# Side-Chain Requirements of a Minibinder for Ribosome-Binding Factor A

The binder covers a surface of *Staphylococcus aureus* ribosome-binding factor A where strands and loops lie between helices. Nonpolar side chains share this surface with threonines and charged residues.

Target sequence: MSSMRAERVGEQMKKELMDIINNKVKDPRVGFITITDVVLTNDLSQAKVFLTVLGNDKEVENTFKALDKAKGFIKSELGSRMRLRIMPELMYEYDQSIEYGNKIERMIQDLHKQDR

The starting design, a 76-residue minibinder, meets the target with two helices.

Starting sequence: HKSYRQQLDEVAGEYRKTLQKYFKNGKIYVAMKEDDSVSPEEKAEKGKYMFKLAMAVANLRTEIKELIRKIKAENQ

All structures here, and every gain or loss in binding, come from computation and have not been checked by experiment. Each variant is built on and compared with the template, the best design so far. Changes always refer to binder residues.

## 1. p.Met55Ile/p.Thr62Tyr

The variant p.Met55Ile/p.Thr62Tyr finishes about level with the starting template in the prediction and is not kept. In helix 2, isoleucine preserves methionine's contact with target Met18 but loses target Lys15. Tyrosine forfeits threonine's hydrogen bonds to target Glu11 and Lys14 and finds no stable partner, suggesting that those bonds are dispensable here.

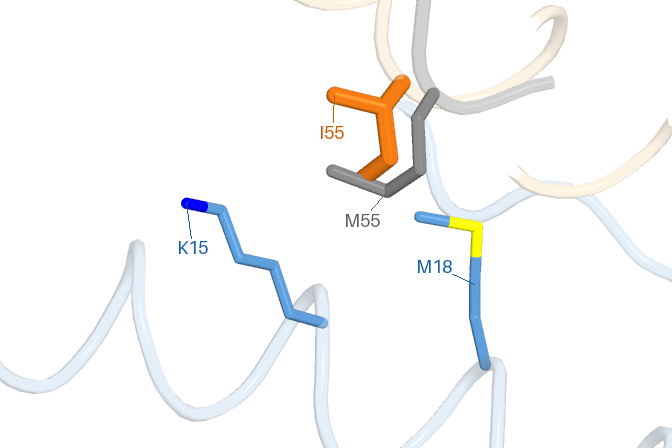
The change p.Met55Ile, with the old side chain in gray, the new one in orange, and target Lys15 and Met18 in blue. The close-ups each come from a single predicted structure, whose polar contacts are dashed; the text counts only contacts that most of the models share.

## 2. p.Ile68Phe/p.Ile71Phe

With p.Ile68Phe/p.Ile71Phe, the design underperforms in silico. Both isoleucines, late in helix 2, rest against target Leu111, and binder Ile68 also meets target Met107 and Ile108. The variant cannot be placed reliably, but rigid rings may be too bulky for this nonpolar patch.

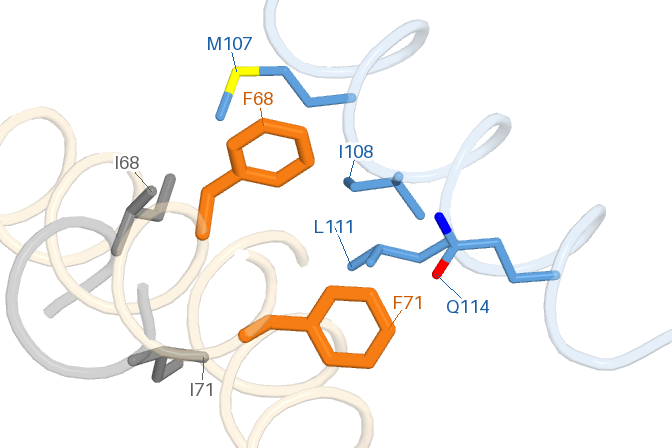
The changes p.Ile68Phe/p.Ile71Phe beside target Met107, Ile108, Leu111 and Gln114.

## 3. p.Asn59Leu/p.Ile71Gly

The pair p.Asn59Leu/p.Ile71Gly is expected to make little difference, so the template stands. Leucine reaches target Lys15, where asparagine had no steady partner, while glycine gives up most of the contact with target Leu111. The effects may cancel, or both may be small.

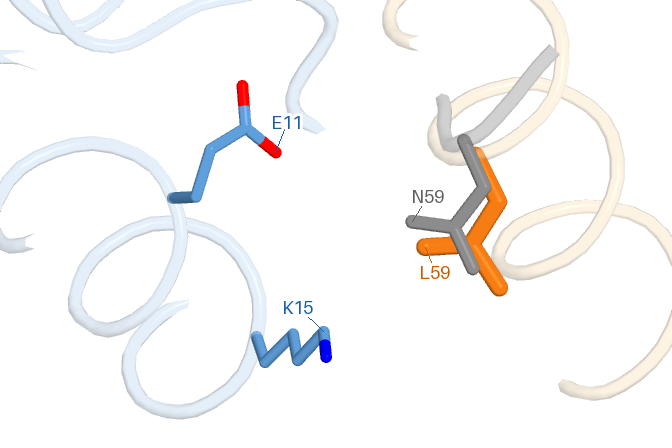
The change p.Asn59Leu near target Glu11 and Lys15.

## 4. p.Arg5Asn/p.Phe51Glu

The prediction puts p.Arg5Asn/p.Phe51Glu far behind. In the template, binder Arg5 touches target Leu111 and forms a salt bridge with target Asp115, while binder Phe51 lies against target Met18 and Asp19. No dependable arrangement emerges for the variant. Asparagine lacks the charge for that bridge, and glutamate would bring an acid near an aspartate, so either could be responsible.

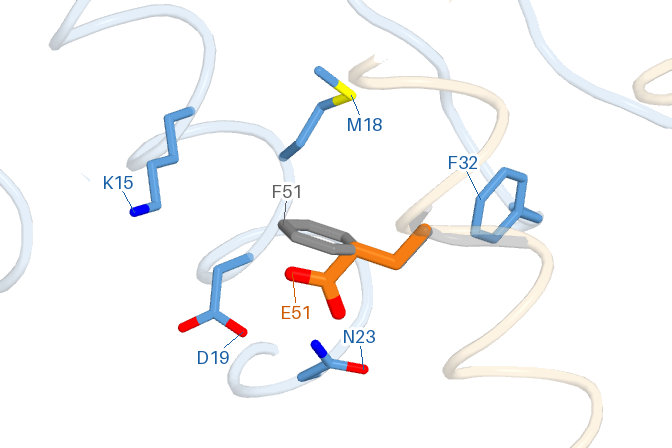
The change p.Phe51Glu, overlaid on the template's pose, with target Met18, Asp19 and Phe32.

## 5. p.Val30Tyr

On its own, p.Val30Tyr is expected to hurt. The valine, in helix 1, sits against Leu54 in a target loop. The variant's placement is uncertain, but tyrosine may be too large for the site.

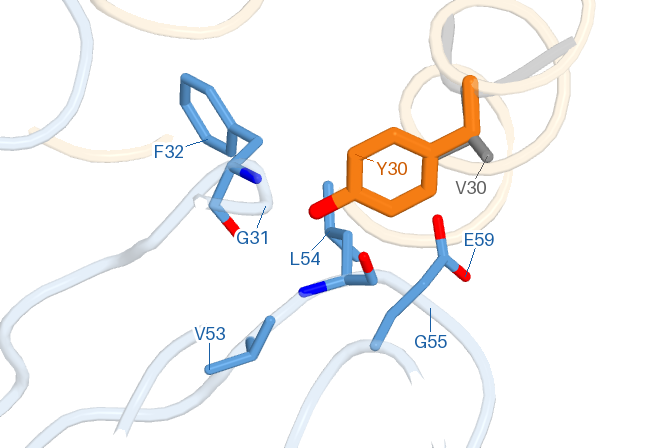
The change p.Val30Tyr, superimposed on the template's pose, near target Phe32, Leu54 and Glu59.

## 6. p.Val30Ser

The change p.Val30Ser comes out behind in the prediction. Its contacts cannot be trusted, though a small polar side chain would poorly replace valine against target Leu54. Together with the tyrosine result, this suggests a preference for a compact nonpolar residue.

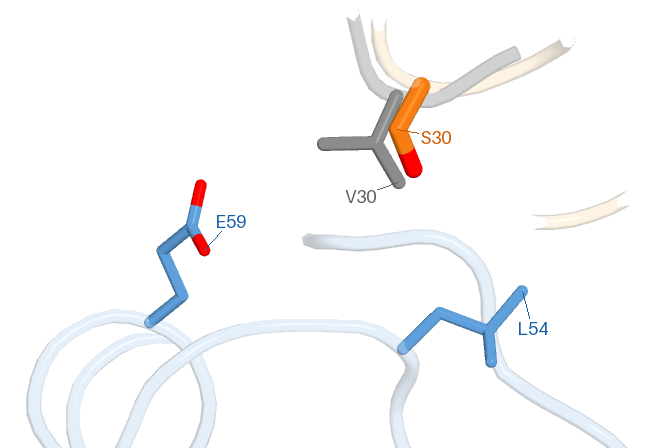
The change p.Val30Ser beside target Leu54 and Glu59.

## 7. p.Phe23Ala/p.Ile71Tyr

In silico, p.Phe23Ala/p.Ile71Tyr underperforms. Binder Phe23, in helix 1, originally spans target Leu54, Ile98 and Glu99. Alanine may leave a gap there, and tyrosine may crowd target Leu111, but the modelled complex is too uncertain to show either.

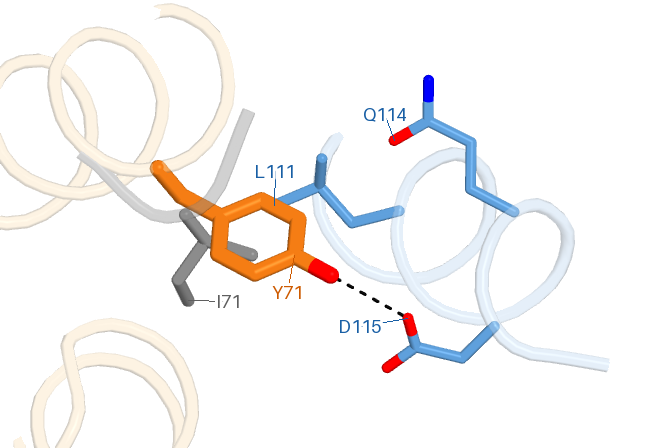
The change p.Ile71Tyr with target Leu111, Gln114 and Asp115.

## 8. p.Tyr15Leu/p.Asn59Lys

Combining the changes p.Tyr15Leu/p.Asn59Lys is expected to hurt. The helix 1 tyrosine leans on target Ile104, whereas the asparagine has no lasting contact. Leucine might fall short of that isoleucine, or lysine might repel target Lys15; without a reliable structure, both remain conjecture.

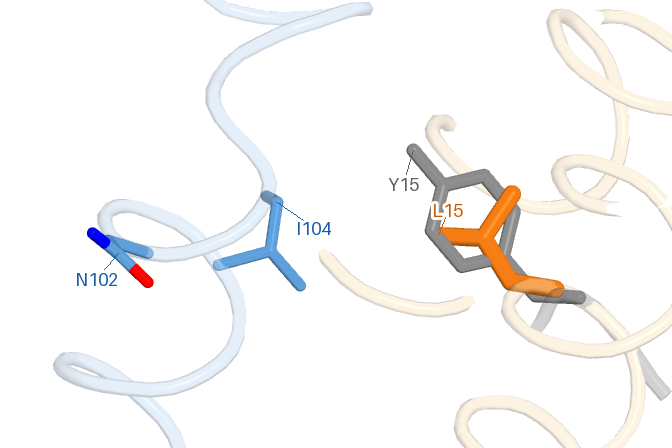
The change p.Tyr15Leu near target Asn102 and Ile104.

## 9. p.Leu19Glu/p.Tyr29Ile

The variant p.Leu19Glu/p.Tyr29Ile falls behind in the prediction. In helix 1 of the template, the leucine covers target Ile98 and the tyrosine meets target Phe32. The new geometry is unresolved, but burying a charge and losing an aromatic contact are both plausible costs.

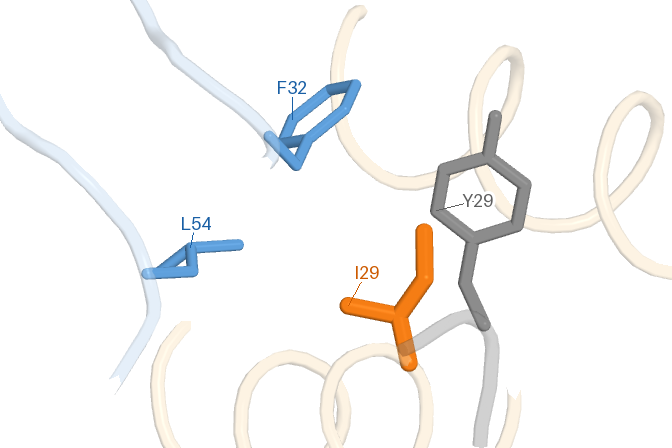
The change p.Tyr29Ile beside target Phe32 and Leu54.

## 10. p.Asn59Ser/p.Arg61Met

With p.Asn59Ser/p.Arg61Met, the design comes out ahead in the prediction and becomes the template. The arginine, midway along helix 2, touches target Thr36 and Ile104, with a salt bridge to target Asp95 and a hydrogen bond to target Ser97. Methionine instead settles against target Lys103, Ile104 and Met107. Nearby, binder Lys65 loses both a close approach to the like-charged target Lys103 and a contact with target Ile104.

A flexible, uncharged chain may suit this partly nonpolar site better. Serine, like asparagine, makes no stable contact, but neither change is tested alone, so the credit cannot be divided.

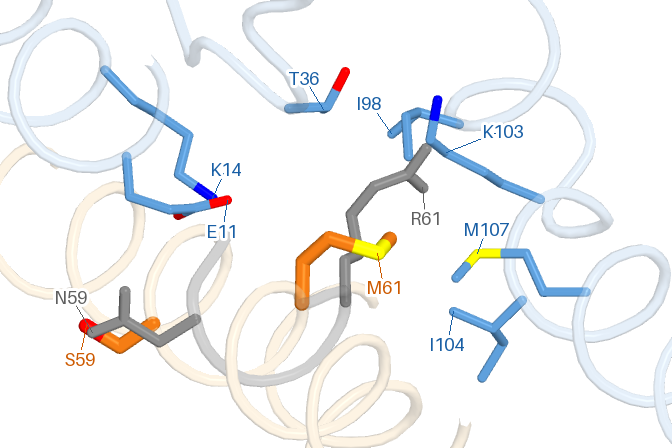
The changes p.Asn59Ser/p.Arg61Met with target Lys14, Thr36, Lys103, Ile104 and Met107.

## 11. p.Ala58Ser

The single change p.Ala58Ser is expected to help and is carried forward. Alanine already touches target Lys14 and Met18 and hydrogen-bonds to that lysine through its backbone. Serine keeps the backbone bond and the methionine contact, adding side-chain hydrogen bonds to target Lys14 and the backbone of target Ile35. The hydroxyl probably pays its way by reaching polar partners with little added bulk.

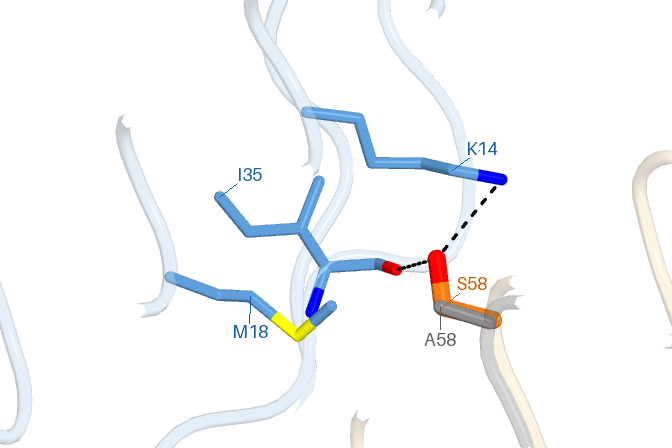
The change p.Ala58Ser among target Lys14, Met18 and Ile35.

## 12. p.Tyr22Phe

In silico, p.Tyr22Phe underperforms by a wide margin. The helix 1 ring still lies against target Thr34 and Leu54, and also meets target Phe32, but its hydrogen bond to the threonine disappears. Binder Ala54 loses contact with that threonine too. Since only a hydroxyl is removed, its bond appears to be an important anchor.

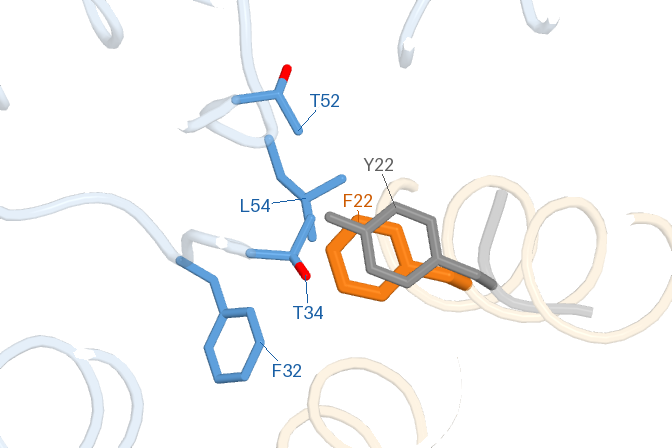
The change p.Tyr22Phe with target Phe32, Thr34, Thr52 and Leu54.

## 13. p.Gly26Val/p.Gly47Asn

The pair p.Gly26Val/p.Gly47Asn is expected to hurt considerably. Valine presses against target Leu54, which glycine only grazes, while position 47 stays in marginal contact with target Phe32. Elsewhere, binder Tyr22 loses its packing against target Thr34, and binder Ser58 its backbone bond to target Lys14. Added bulk may be nudging the helices out of position.

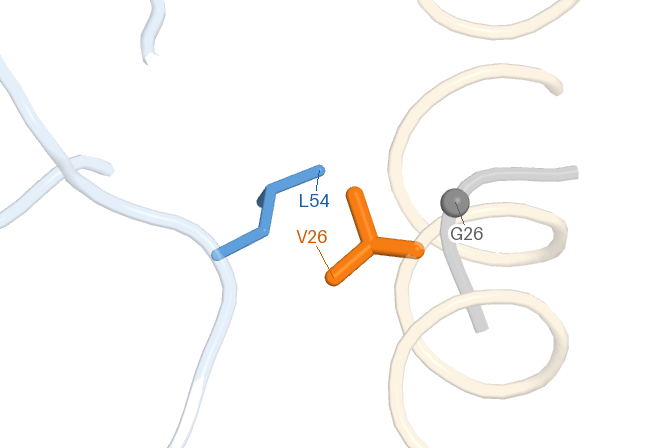
The change p.Gly26Val next to target Leu54.

## 14. p.Phe23Asn/p.Phe51Lys

The variant p.Phe23Asn/p.Phe51Lys comes out far behind in the prediction. Asparagine abandons phenylalanine's contacts with target Ile98 and Glu99. Lysine leaves target Met18 and Asp19 for target Phe32 and Asn22, hydrogen-bonding to the latter's backbone. These contacts, and a new salt bridge from binder Lys33 to target Glu59, apparently cannot repay the lost nonpolar packing.

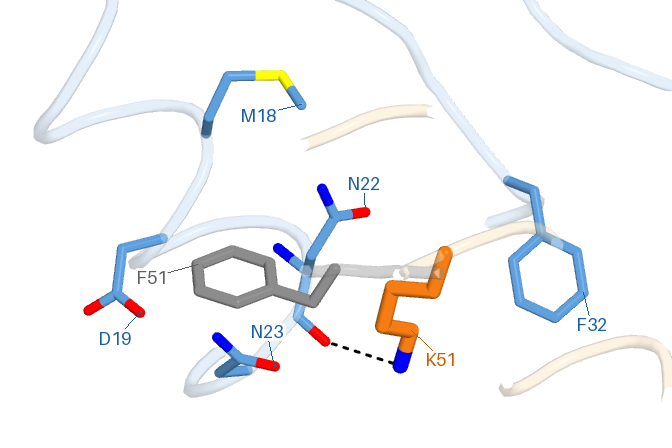
The change p.Phe51Lys near target Met18, Asp19, Asn22 and Phe32.

## 15. p.Phe51Glu/p.Thr62Lys

With p.Phe51Glu/p.Thr62Lys, the design underperforms severely in silico. It loses the ring that meets target Met18 and Asp19 and the hydroxyl that bonds to target Glu11 and Lys14, and no credible placement results. Every variant with a charge at binder position 51 fares much worse, which implicates that site, although each carries a second change.

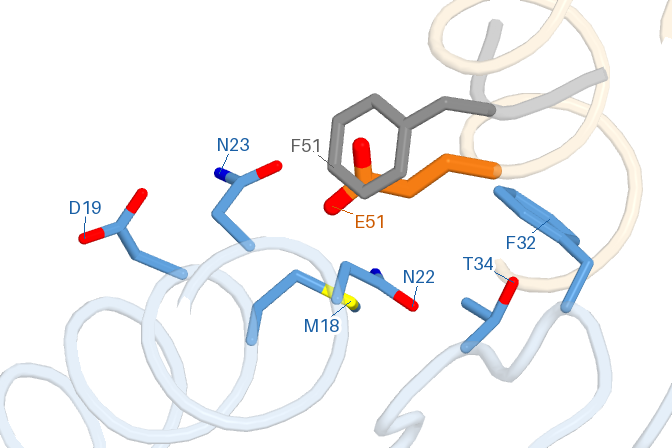
The change p.Phe51Glu among target Met18, Asp19, Asn22 and Phe32.

## 16. p.Phe23Leu/p.Thr62Ser

The pair p.Phe23Leu/p.Thr62Ser outperforms the template in silico and replaces it. Leucine only brushes target Ile98, where phenylalanine rests against target Ile98 and Glu99. Serine retains the hydrogen bonds to target Glu11 and Lys14 without threonine's packing. Binder Ile64 and Lys65 regain target Ile108 and Ile104, respectively, while binder Ile68 loses target Leu111. Smaller side chains may let the helices settle differently, but the contacts do not clearly explain the gain.

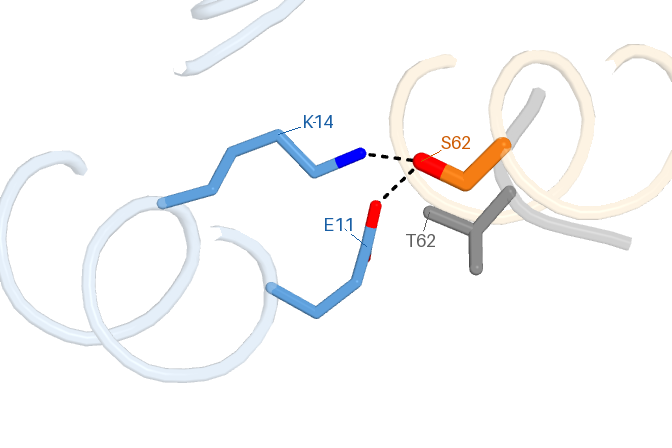
The change p.Thr62Ser beside target Glu11 and Lys14.

## The final design and the target's preferences

The best design carries p.Phe23Leu/p.Ala58Ser/p.Asn59Ser/p.Arg61Met/p.Thr62Ser. It comes out far ahead of the starting design in the prediction, with a confidently modelled interface.

Final sequence: HKSYRQQLDEVAGEYRKTLQKYLKNGKIYVAMKEDDSVSPEEKAEKGKYMFKLAMAVSSLMSEIKELIRKIKAENQ

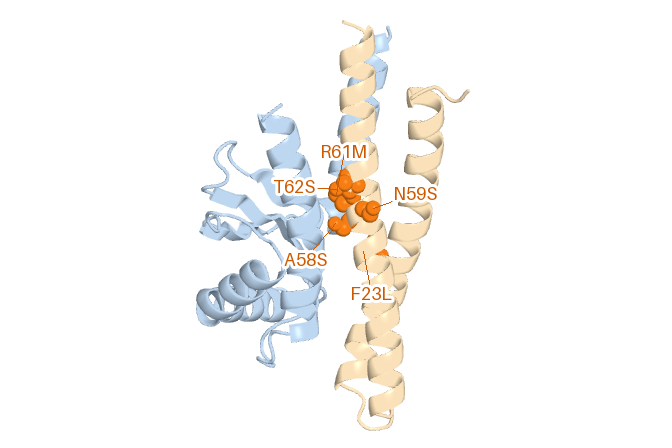
The final complex, with the target in pale blue, the binder in pale orange, and side chains that differ from the start as orange spheres.

The predictions favor a largely nonpolar binder face with precisely placed hydroxyls. Single changes give the clearest evidence: binder Tyr22 bonding to target Thr34, binder Ser58 bridging target Lys14 and Ile35, and compact binder Val30 against target Leu54.

Paired changes support, less directly, an aromatic residue at binder position 51 against target Met18, methionine at 61 against target Ile104, leucine at 23, and serines at 59 and 62. They also favor retaining the binder's Tyr15, Leu19, Tyr29 and Ile68 for packing, its Arg5 for a salt bridge, and its glycines at 26 and 47.

The same predictions discourage removing the hydroxyl of binder Tyr22 or making position 30 bulky or polar. More tentatively, they argue against charge at binder positions 19 and 51, alanine or asparagine at 23, and aromatic rings at 68 and 71.